# Reshaping a minibinder for a schistosome N-terminal glutamine amidohydrolase

A cysteine sits at one end of this binding site, where it joins a tryptophan, a tyrosine and a histidine in cradling the binder's very first residue. It belongs to our target, protein N-terminal glutamine amidohydrolase from Schistosomatidae, the blood fluke family.

Target sequence: MKIAKEQLTYTPSYCEENVYKLLEYLREFGNLQCGYVVFLSNVNKSIGLFAQVKGDPQMDHFIIWDYHVFLIYDDMSNYWVYDFDSLLPFPTPFVQYLTHGLRQNTVLPEELHRSYRVIHGVDYLNHFSSDRSHMQREDGSWIAPPPTYECIRGQSSSSLHTLPFYWDMTSNIVENLSLTGSVYGTVLSESEFFKKFSGV

The starting minibinder, 79 residues long: NIPYYTAEEARRGRRAESSRRNGRKVLTIVYLPDPDSEDPPLSNVSSSEYVSDGRLFRITAGRNEDGVLVVIHRPVKQN

Predicted structure:
């Protein structure tokens, strides 16, 4: 499915909300059931990623994010990655995103390795919320300008700020989230994640 | 989501930037473009190398005296 990127809602530094807005678009004009939301992070909140617009051009556009969020769309033939902050095409086949963006863990020191939380698009739309407090300094100023629309509150969200449940990759926090656990998706190792979306 | 530094800031200063989370210093990134320069002293060092467009690069992670994670990203001399 081809989506004109300029028609989508985008706010720099609010990747979790950009993906939320993309899922709202898919609900209206596409197939929401084909979407997977992917959070990348680790215990240090320091994941490495290449081919990012804000990355260093001399180092394959390498960047270190505290966390990052993109969408995978299953069109029943291929997995397509929608990453608003990538230099790669929008969307990119998963294997190309893996090859040029994620790469194998062997190219990164362990401290920059990624864990992957994979959430079904419907569950994300229904349970995600953010009060954007993570983007405010103690004096109330914004680390980056917030979106112009009101804070996202999923219809079934358990609080006004469920965002931290998604970026936290520890088993204790996943175990503490709910007895059903599945509404916040599943945390995969890199090998499990690559196997799921590339068949390797 | 917040990068620990932008590429533009790193290139201008060629310096490490410290990031804080909850008032704690958690990460410093150093880009070292001169392959002849030496890495700063670090403990618990780990490194990985990769090739891009025929060029060899190294990413090193370690801890400084304050226990802060330091990441060094640099080109490597080619034979």

All structures and changes in binding here are computed predictions, not lab measurements.

At the start, the binder's Asn1 rests against the target's Cys15, Trp65 and Tyr67, while its Ile2 and Tyr4 form backbone hydrogen bonds with the target's Asp66 and Ile64. The binder's strands cover a neighbouring surface that includes the target's Met59, Phe62, Pro109 and Glu111. Each variant makes one or more swaps in the incumbent, the best binder so far, and is compared with it.

## R63L

Against the target, the R63L variant is predicted to perform worse than the incumbent. The binder's Arg63, on strand 4, only grazes the target's Asn44, and leucine finds no lasting partner. The binder's Val71 also loses its packing against the target's Ile64, so the cost may be indirect. The starting design stays.

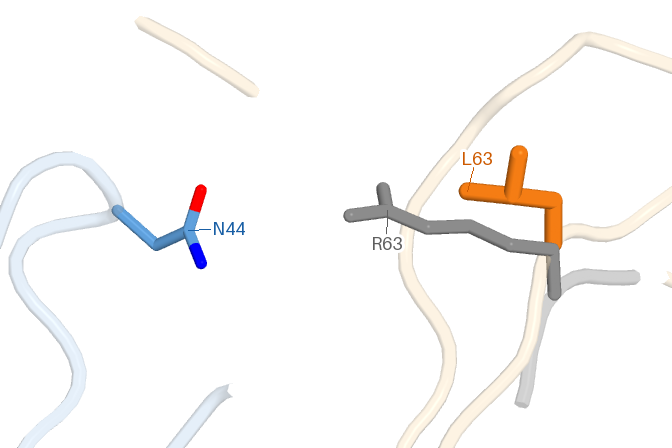
R63L near the target's Asn44, with the old side chain in gray, the new one in orange and target residues in blue. Here and below, any dashes link polar atoms that lie close in one sampled model; the text follows the consensus of the predictions, so the two can differ.

## N22D + S52F + F57M

Predicted binding under N22D + S52F + F57M is improved, and all three swaps carry forward. On binder strand 3, Ser52 gives up a hydrogen bond to the target's Asp60, and Phe52 lies against both that residue and the target's Gln58. On strand 4, Phe57 packs against the target's Met59, whereas Met57 only brushes Gln58. Binder loop position 22 has no stable contact either way.

The broad ring at position 52 may outweigh the losses, which include a backbone bond from the binder's Ala7 to the target's Lys54, but this variant cannot divide the credit.

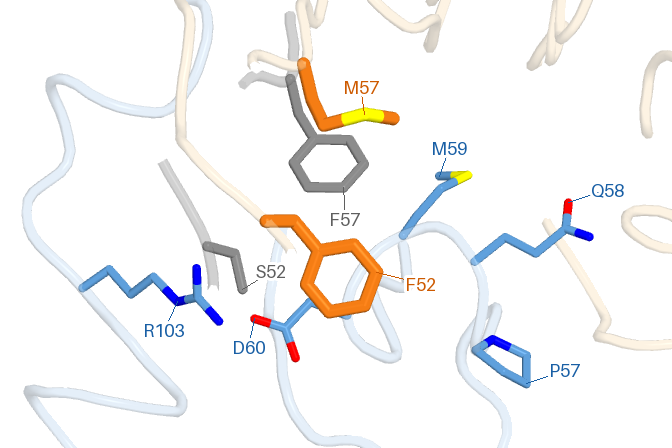
S52F and F57M beside the target's Pro57, Gln58, Met59, Asp60 and Arg103.

## Y4R + R63F

The model says Y4R + R63F greatly weakens the interface, so the incumbent stands. In the binder's opening loop, Tyr4 lies against the target's Ser46, Ile64, Trp65 and Asp66. Arginine keeps the backbone pairing and adds hydrogen bonds to the target's Asn44 and Ser46, but loses Trp65. On binder strand 4, Phe63 meets the target's Glu111. Extra polar bonds may be poor payment for aromatic packing, though the other swap could share the blame, since replacing Arg63 has already hurt once.

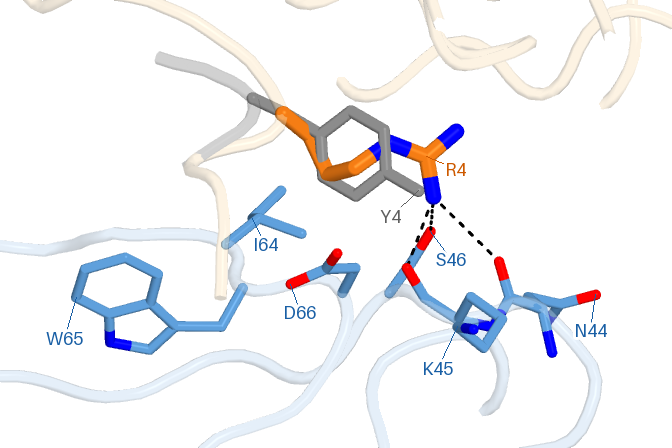
Y4R among the target's Asn44, Lys45, Ser46, Ile64, Trp65 and Asp66.

## N1Q + S48V

With the incumbent as the baseline, N1Q + S48V lowers predicted affinity and is dropped. The binder's Gln1, one carbon longer than asparagine, keeps most of the pocket contacts but loses the hydrogen bond to the backbone of the target's Cys15. On binder strand 3, Ser48 bonds to the backbone of the target's Thr106 and Leu108. Valine adds contact with the target's Pro109 but has no hydroxyl to make those bonds. Either loss could explain the result.

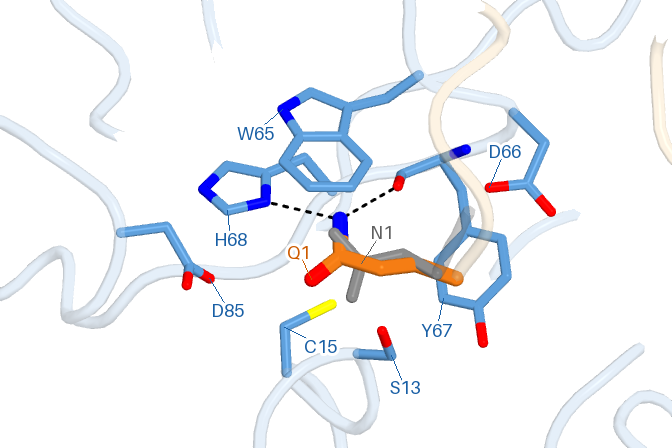
N1Q with the target's Ser13, Cys15, Trp65, Tyr67 and His68.

## R20M + L27F + L69A

Computed affinity following R20M + L27F + L69A turns out lower, and the incumbent remains. On binder strand 2, Phe27 reaches the target's Ser46, Glu111 and Leu112, giving up leucine's contact with Ile64. On strand 5, Ala69 is too short to keep Leu69's hold on the target's Glu111. On strand 1, Met20 loses arginine's faint touch on the target's Asp66. The new ring apparently fails to repay the packing removed.

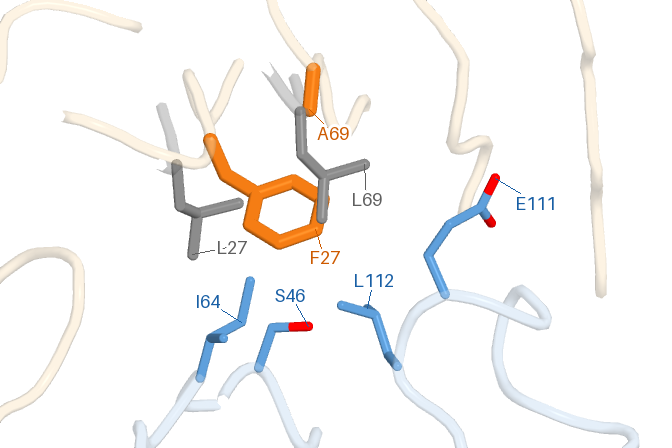
L27F and L69A with the target's Ser46, Ile64, Glu111 and Leu112.

## P3Y

The P3Y variant is predicted to perform on par with the incumbent. In the binder's opening loop, Pro3 rests against the target's Ile63 and Trp65. Tyrosine keeps both and reaches the target's Lys54, but the binder's Tyr4 loses its bond to the backbone of the target's Lys45. Gain and loss may cancel. The position seems to have room for a larger ring, but proline stays.

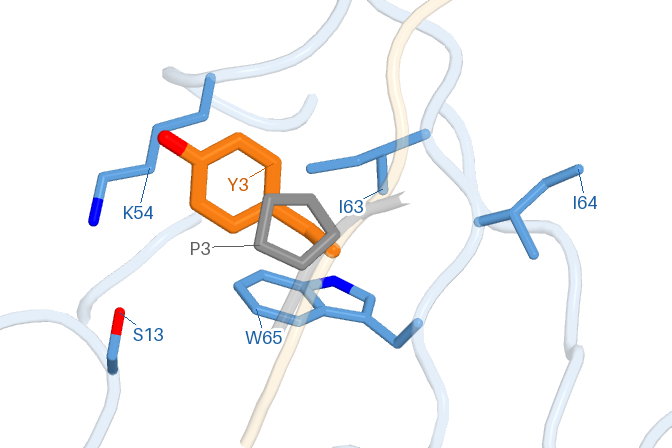
P3Y beside the target's Ser13, Lys54, Ile63, Ile64 and Trp65.

## E38P + F52T

Modelled binding under E38P + F52T is impaired, and neither swap is kept. Binder loop position 38 has no lasting target contact before or after. Thr52 hydrogen-bonds to the target's Asp60, as the original serine does, and forfeits the ring's packing against Gln58 and Asp60. New hydrogen bonds elsewhere, including the binder's Ala7 rejoining the target's Lys54, do not rescue it. This fits a preference for packing at position 52, although proline could also strain its loop.

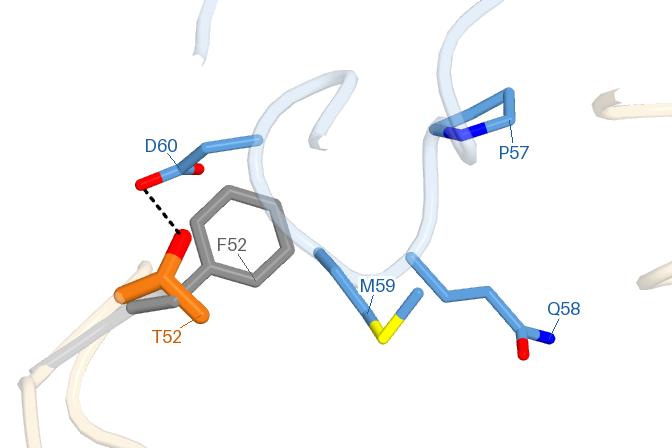
F52T next to the target's Pro57, Gln58, Met59 and Asp60.

## R21I + L69Y + H73F

According to the model, R21I + L69Y + H73F sharply weakens the interface. On binder strand 1, Arg21 has no stable contact in the incumbent, while Ile21 meets the target's Lys45. On strand 5, Tyr69 still touches the target's Glu111, and Phe73 keeps histidine's partners, the target's Met59 and Phe62. The visible loss is between the binder's Ile59 and the target's Phe62. Bulkier rings might disturb that fit, but the contacts hardly explain so large a drop. The incumbent holds.

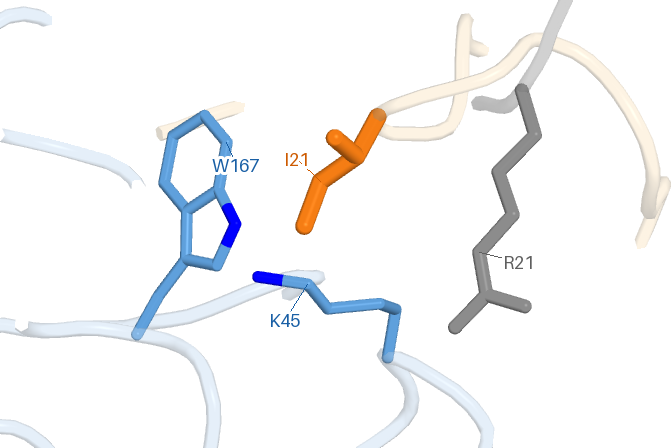
R21I near the target's Lys45 and Trp167, with the old binder laid onto the new pose.

## F52D

Relative to the incumbent, F52D lowers expected affinity. The binder's Asp52 still touches the target's Asp60, but it loses the target's Gln58 and brings two negative charges together. This lone swap shows that the predictions prefer phenylalanine here, plausibly because it offers more surface without repulsion. Phe52 stays.

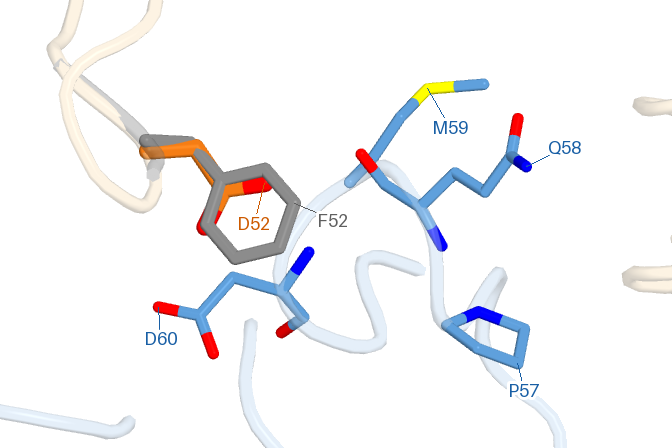
F52D facing the target's Pro57, Gln58, Met59 and Asp60.

## Y31T + H73Q

Predicted affinity following Y31T + H73Q turns out higher, making this the new incumbent. On binder strand 2, Tyr31 hydrogen-bonds to the target's Gln58 and leans on Met59, whereas Thr31 only skims the target's Asp56 and Met59. On strand 5, Gln73 keeps the target's Met59 and releases Phe62.

Both positions lose contact, yet the binder's Met57 now settles against the target's Met59. Removing two rings may let that target loop seat more comfortably, though neither swap is tested alone.

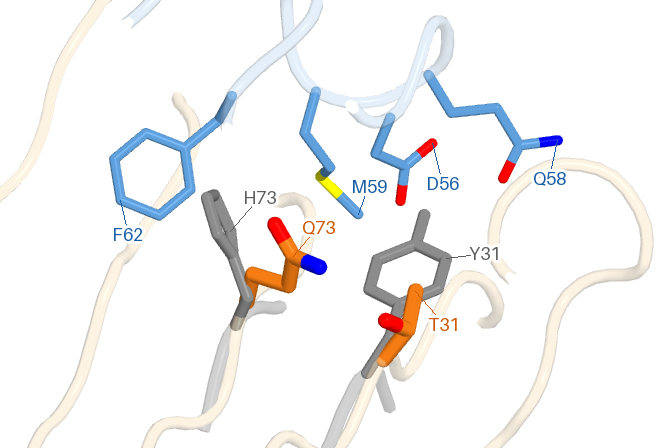
Y31T and H73Q around the target's Asp56, Gln58, Met59 and Phe62.

## E9D

Against the target, the E9D variant is predicted to perform better than the incumbent, and it takes over. The swap shortens an acidic side chain in binder helix 1, and neither version holds a contact with the target. Elsewhere, the binder's Asn1 gains packing against the target's Ser13, while its Tyr5 loses a bond to the backbone of the target's Phe62. The opening loop may shift subtly, but the contacts offer no clear explanation.

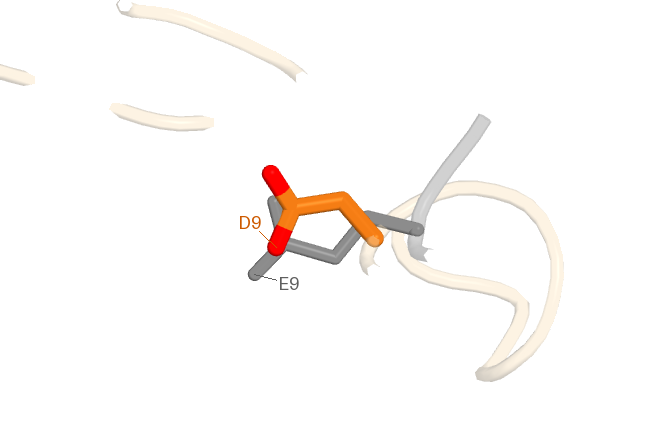
E9D on the binder, with no target residue close enough to be drawn.

## L27V + S48V + I59L

Computed binding under L27V + S48V + I59L is severely impaired, so the swaps are discarded. The binder's Val48 again trades hydrogen bonds to the backbone of the target's Thr106 and Leu108 for contact with Pro109. On binder strand 4, Leu59 keeps isoleucine's partners, the target's Phe62 and Pro109. The binder's Leu27 by now only grazes the target's Ser46 and Ile64, and valine grazes just Ser46. The missing hydroxyl is the most visible suspect.

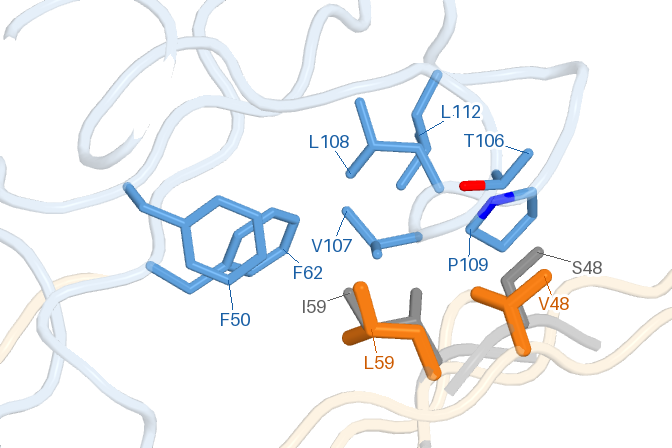
S48V and I59L with the target's Phe50, Phe62, Thr106, Val107, Leu108 and Pro109.

## S48V + I59L

The model says S48V + I59L greatly weakens the interface too, so the damage does not require L27V. The binder's Val48 lacks the same hydrogen bonds, and its Leu59 touches the target's Met59 as well as Phe62 and Pro109. In both variants, the binder's Leu69 parts from the target's Asn44.

Every variant with Val48 fares worse, which suggests that this stretch of target backbone wants a polar partner. Leucine's different branching could still add to the cost. The incumbent is unchanged.

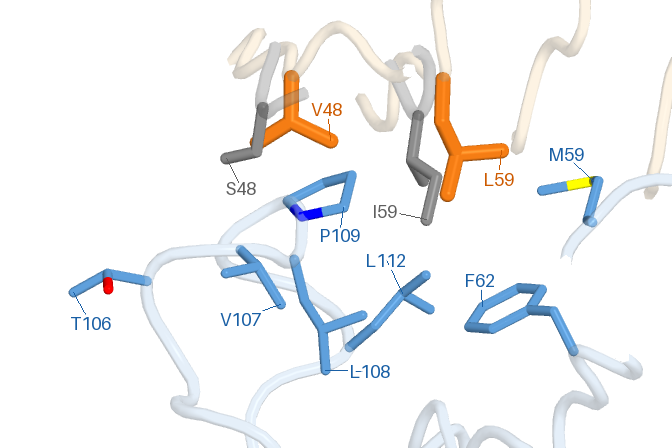
S48V and I59L with the target's Met59, Phe62, Thr106, Val107, Leu108 and Pro109.

## Q73N

With the incumbent as the baseline, Q73N lowers predicted affinity steeply. On binder strand 5, asparagine offers the same amide on a shorter arm and still touches the target's Met59. However, the binder's Met57 loses its packing against that methionine, and its Tyr50 loses a bond to the methionine's backbone. Contacts gained elsewhere, such as the binder's Leu27 on the target's Ile64, do not compensate. Glutamine's reach may keep this cluster in register, and Gln73 stays.

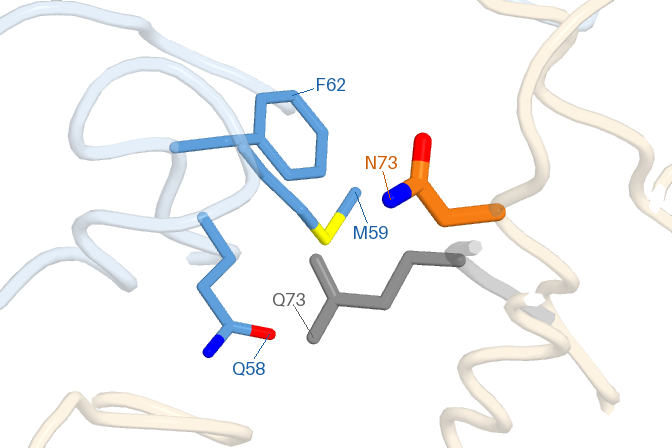
Q73N beside the target's Gln58, Met59 and Phe62.

## Y50M + F52K

Modelled affinity following Y50M + F52K turns out lower, and both strand 3 swaps are dropped. The binder's Tyr50 lies against the target's Phe50 and Val107 and bonds to the backbone of Met59. Methionine touches the target's Phe50, Met59, Phe62 and Leu108 but loses that bond. The binder's Lys52 leaves the target's Asp60, lies along Gln58 and Met59, and forms a salt bridge with Asp56.

Meanwhile, the binder's Ile29 loses the target's Ile64, and its Ser48 loses the bond to the target's Thr106. A favorable charge pair seems insufficient to replace the fit of the two rings.

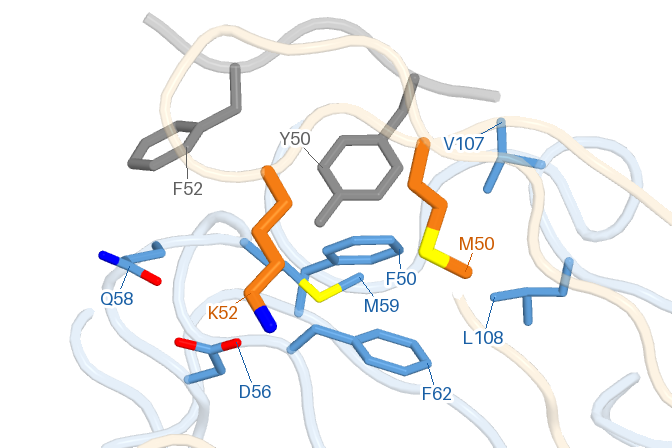
Y50M and F52K among the target's Phe50, Asp56, Gln58, Met59, Phe62, Val107 and Leu108.

## R20V + L27V

The R20V + L27V variant is predicted to perform far worse than the incumbent, which stays. Position 20 on binder strand 1 has no stable target contact either way, and Val27 on strand 2 loses leucine's light touch on the target's Ser46 and Ile64. Such small changes do not explain the drop. An effect on the binder's own sheet is possible.

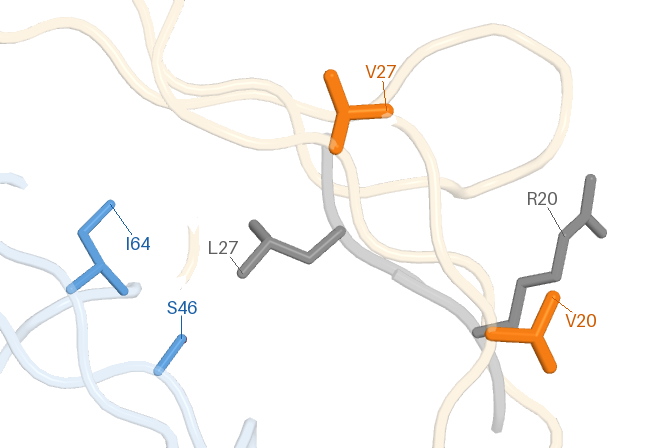
L27V and R20V with the target's Ser46 and Ile64.

## What this target wants

The best design is the E9D variant, which carries E9D + N22D + Y31T + S52F + F57M + H73Q. It is predicted to bind far better than the start, and its interface is modelled with confidence.

Final sequence: NIPYYTAEDARRGRRAESSRRDGRKVLTIVTLPDPDSEDPPLSNVSSSEYVFDGRLMRITAGRNEDGVLVVIQRPVKQN

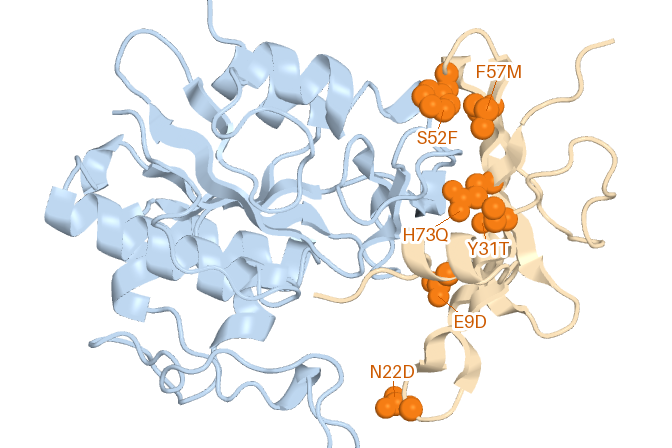
The whole final complex, with the target in pale blue, the binder in pale orange and side chains that differ from the start as orange spheres.

The predictions favor a binder whose opening loop puts Asn1 against the target's Cys15, pairs its backbone with the target's Ile64 and Asp66, and sets an aromatic Tyr4 against the target's Trp65. Position 3 accepts proline or tyrosine.

On the binder's sheet, they favor a small hydroxyl at position 48 for the target backbone at Thr106 and Leu108, and aromatic rings at 50 and 52. The binder's aliphatic Ile29, Ile59 and Val71 cover the target's Phe62, Ile64, Pro109 and Leu112. Around the target's Met59, the preferred binder combination is a small Thr31 with flexible Met57 and Gln73.

Single swaps argue against aspartate at binder position 52, leucine at 63 and a shorter amide at 73. Combined swaps warn, less directly, against valine at 27 or 48 and against trading interface rings for charged side chains, even when these bring new hydrogen bonds or a salt bridge.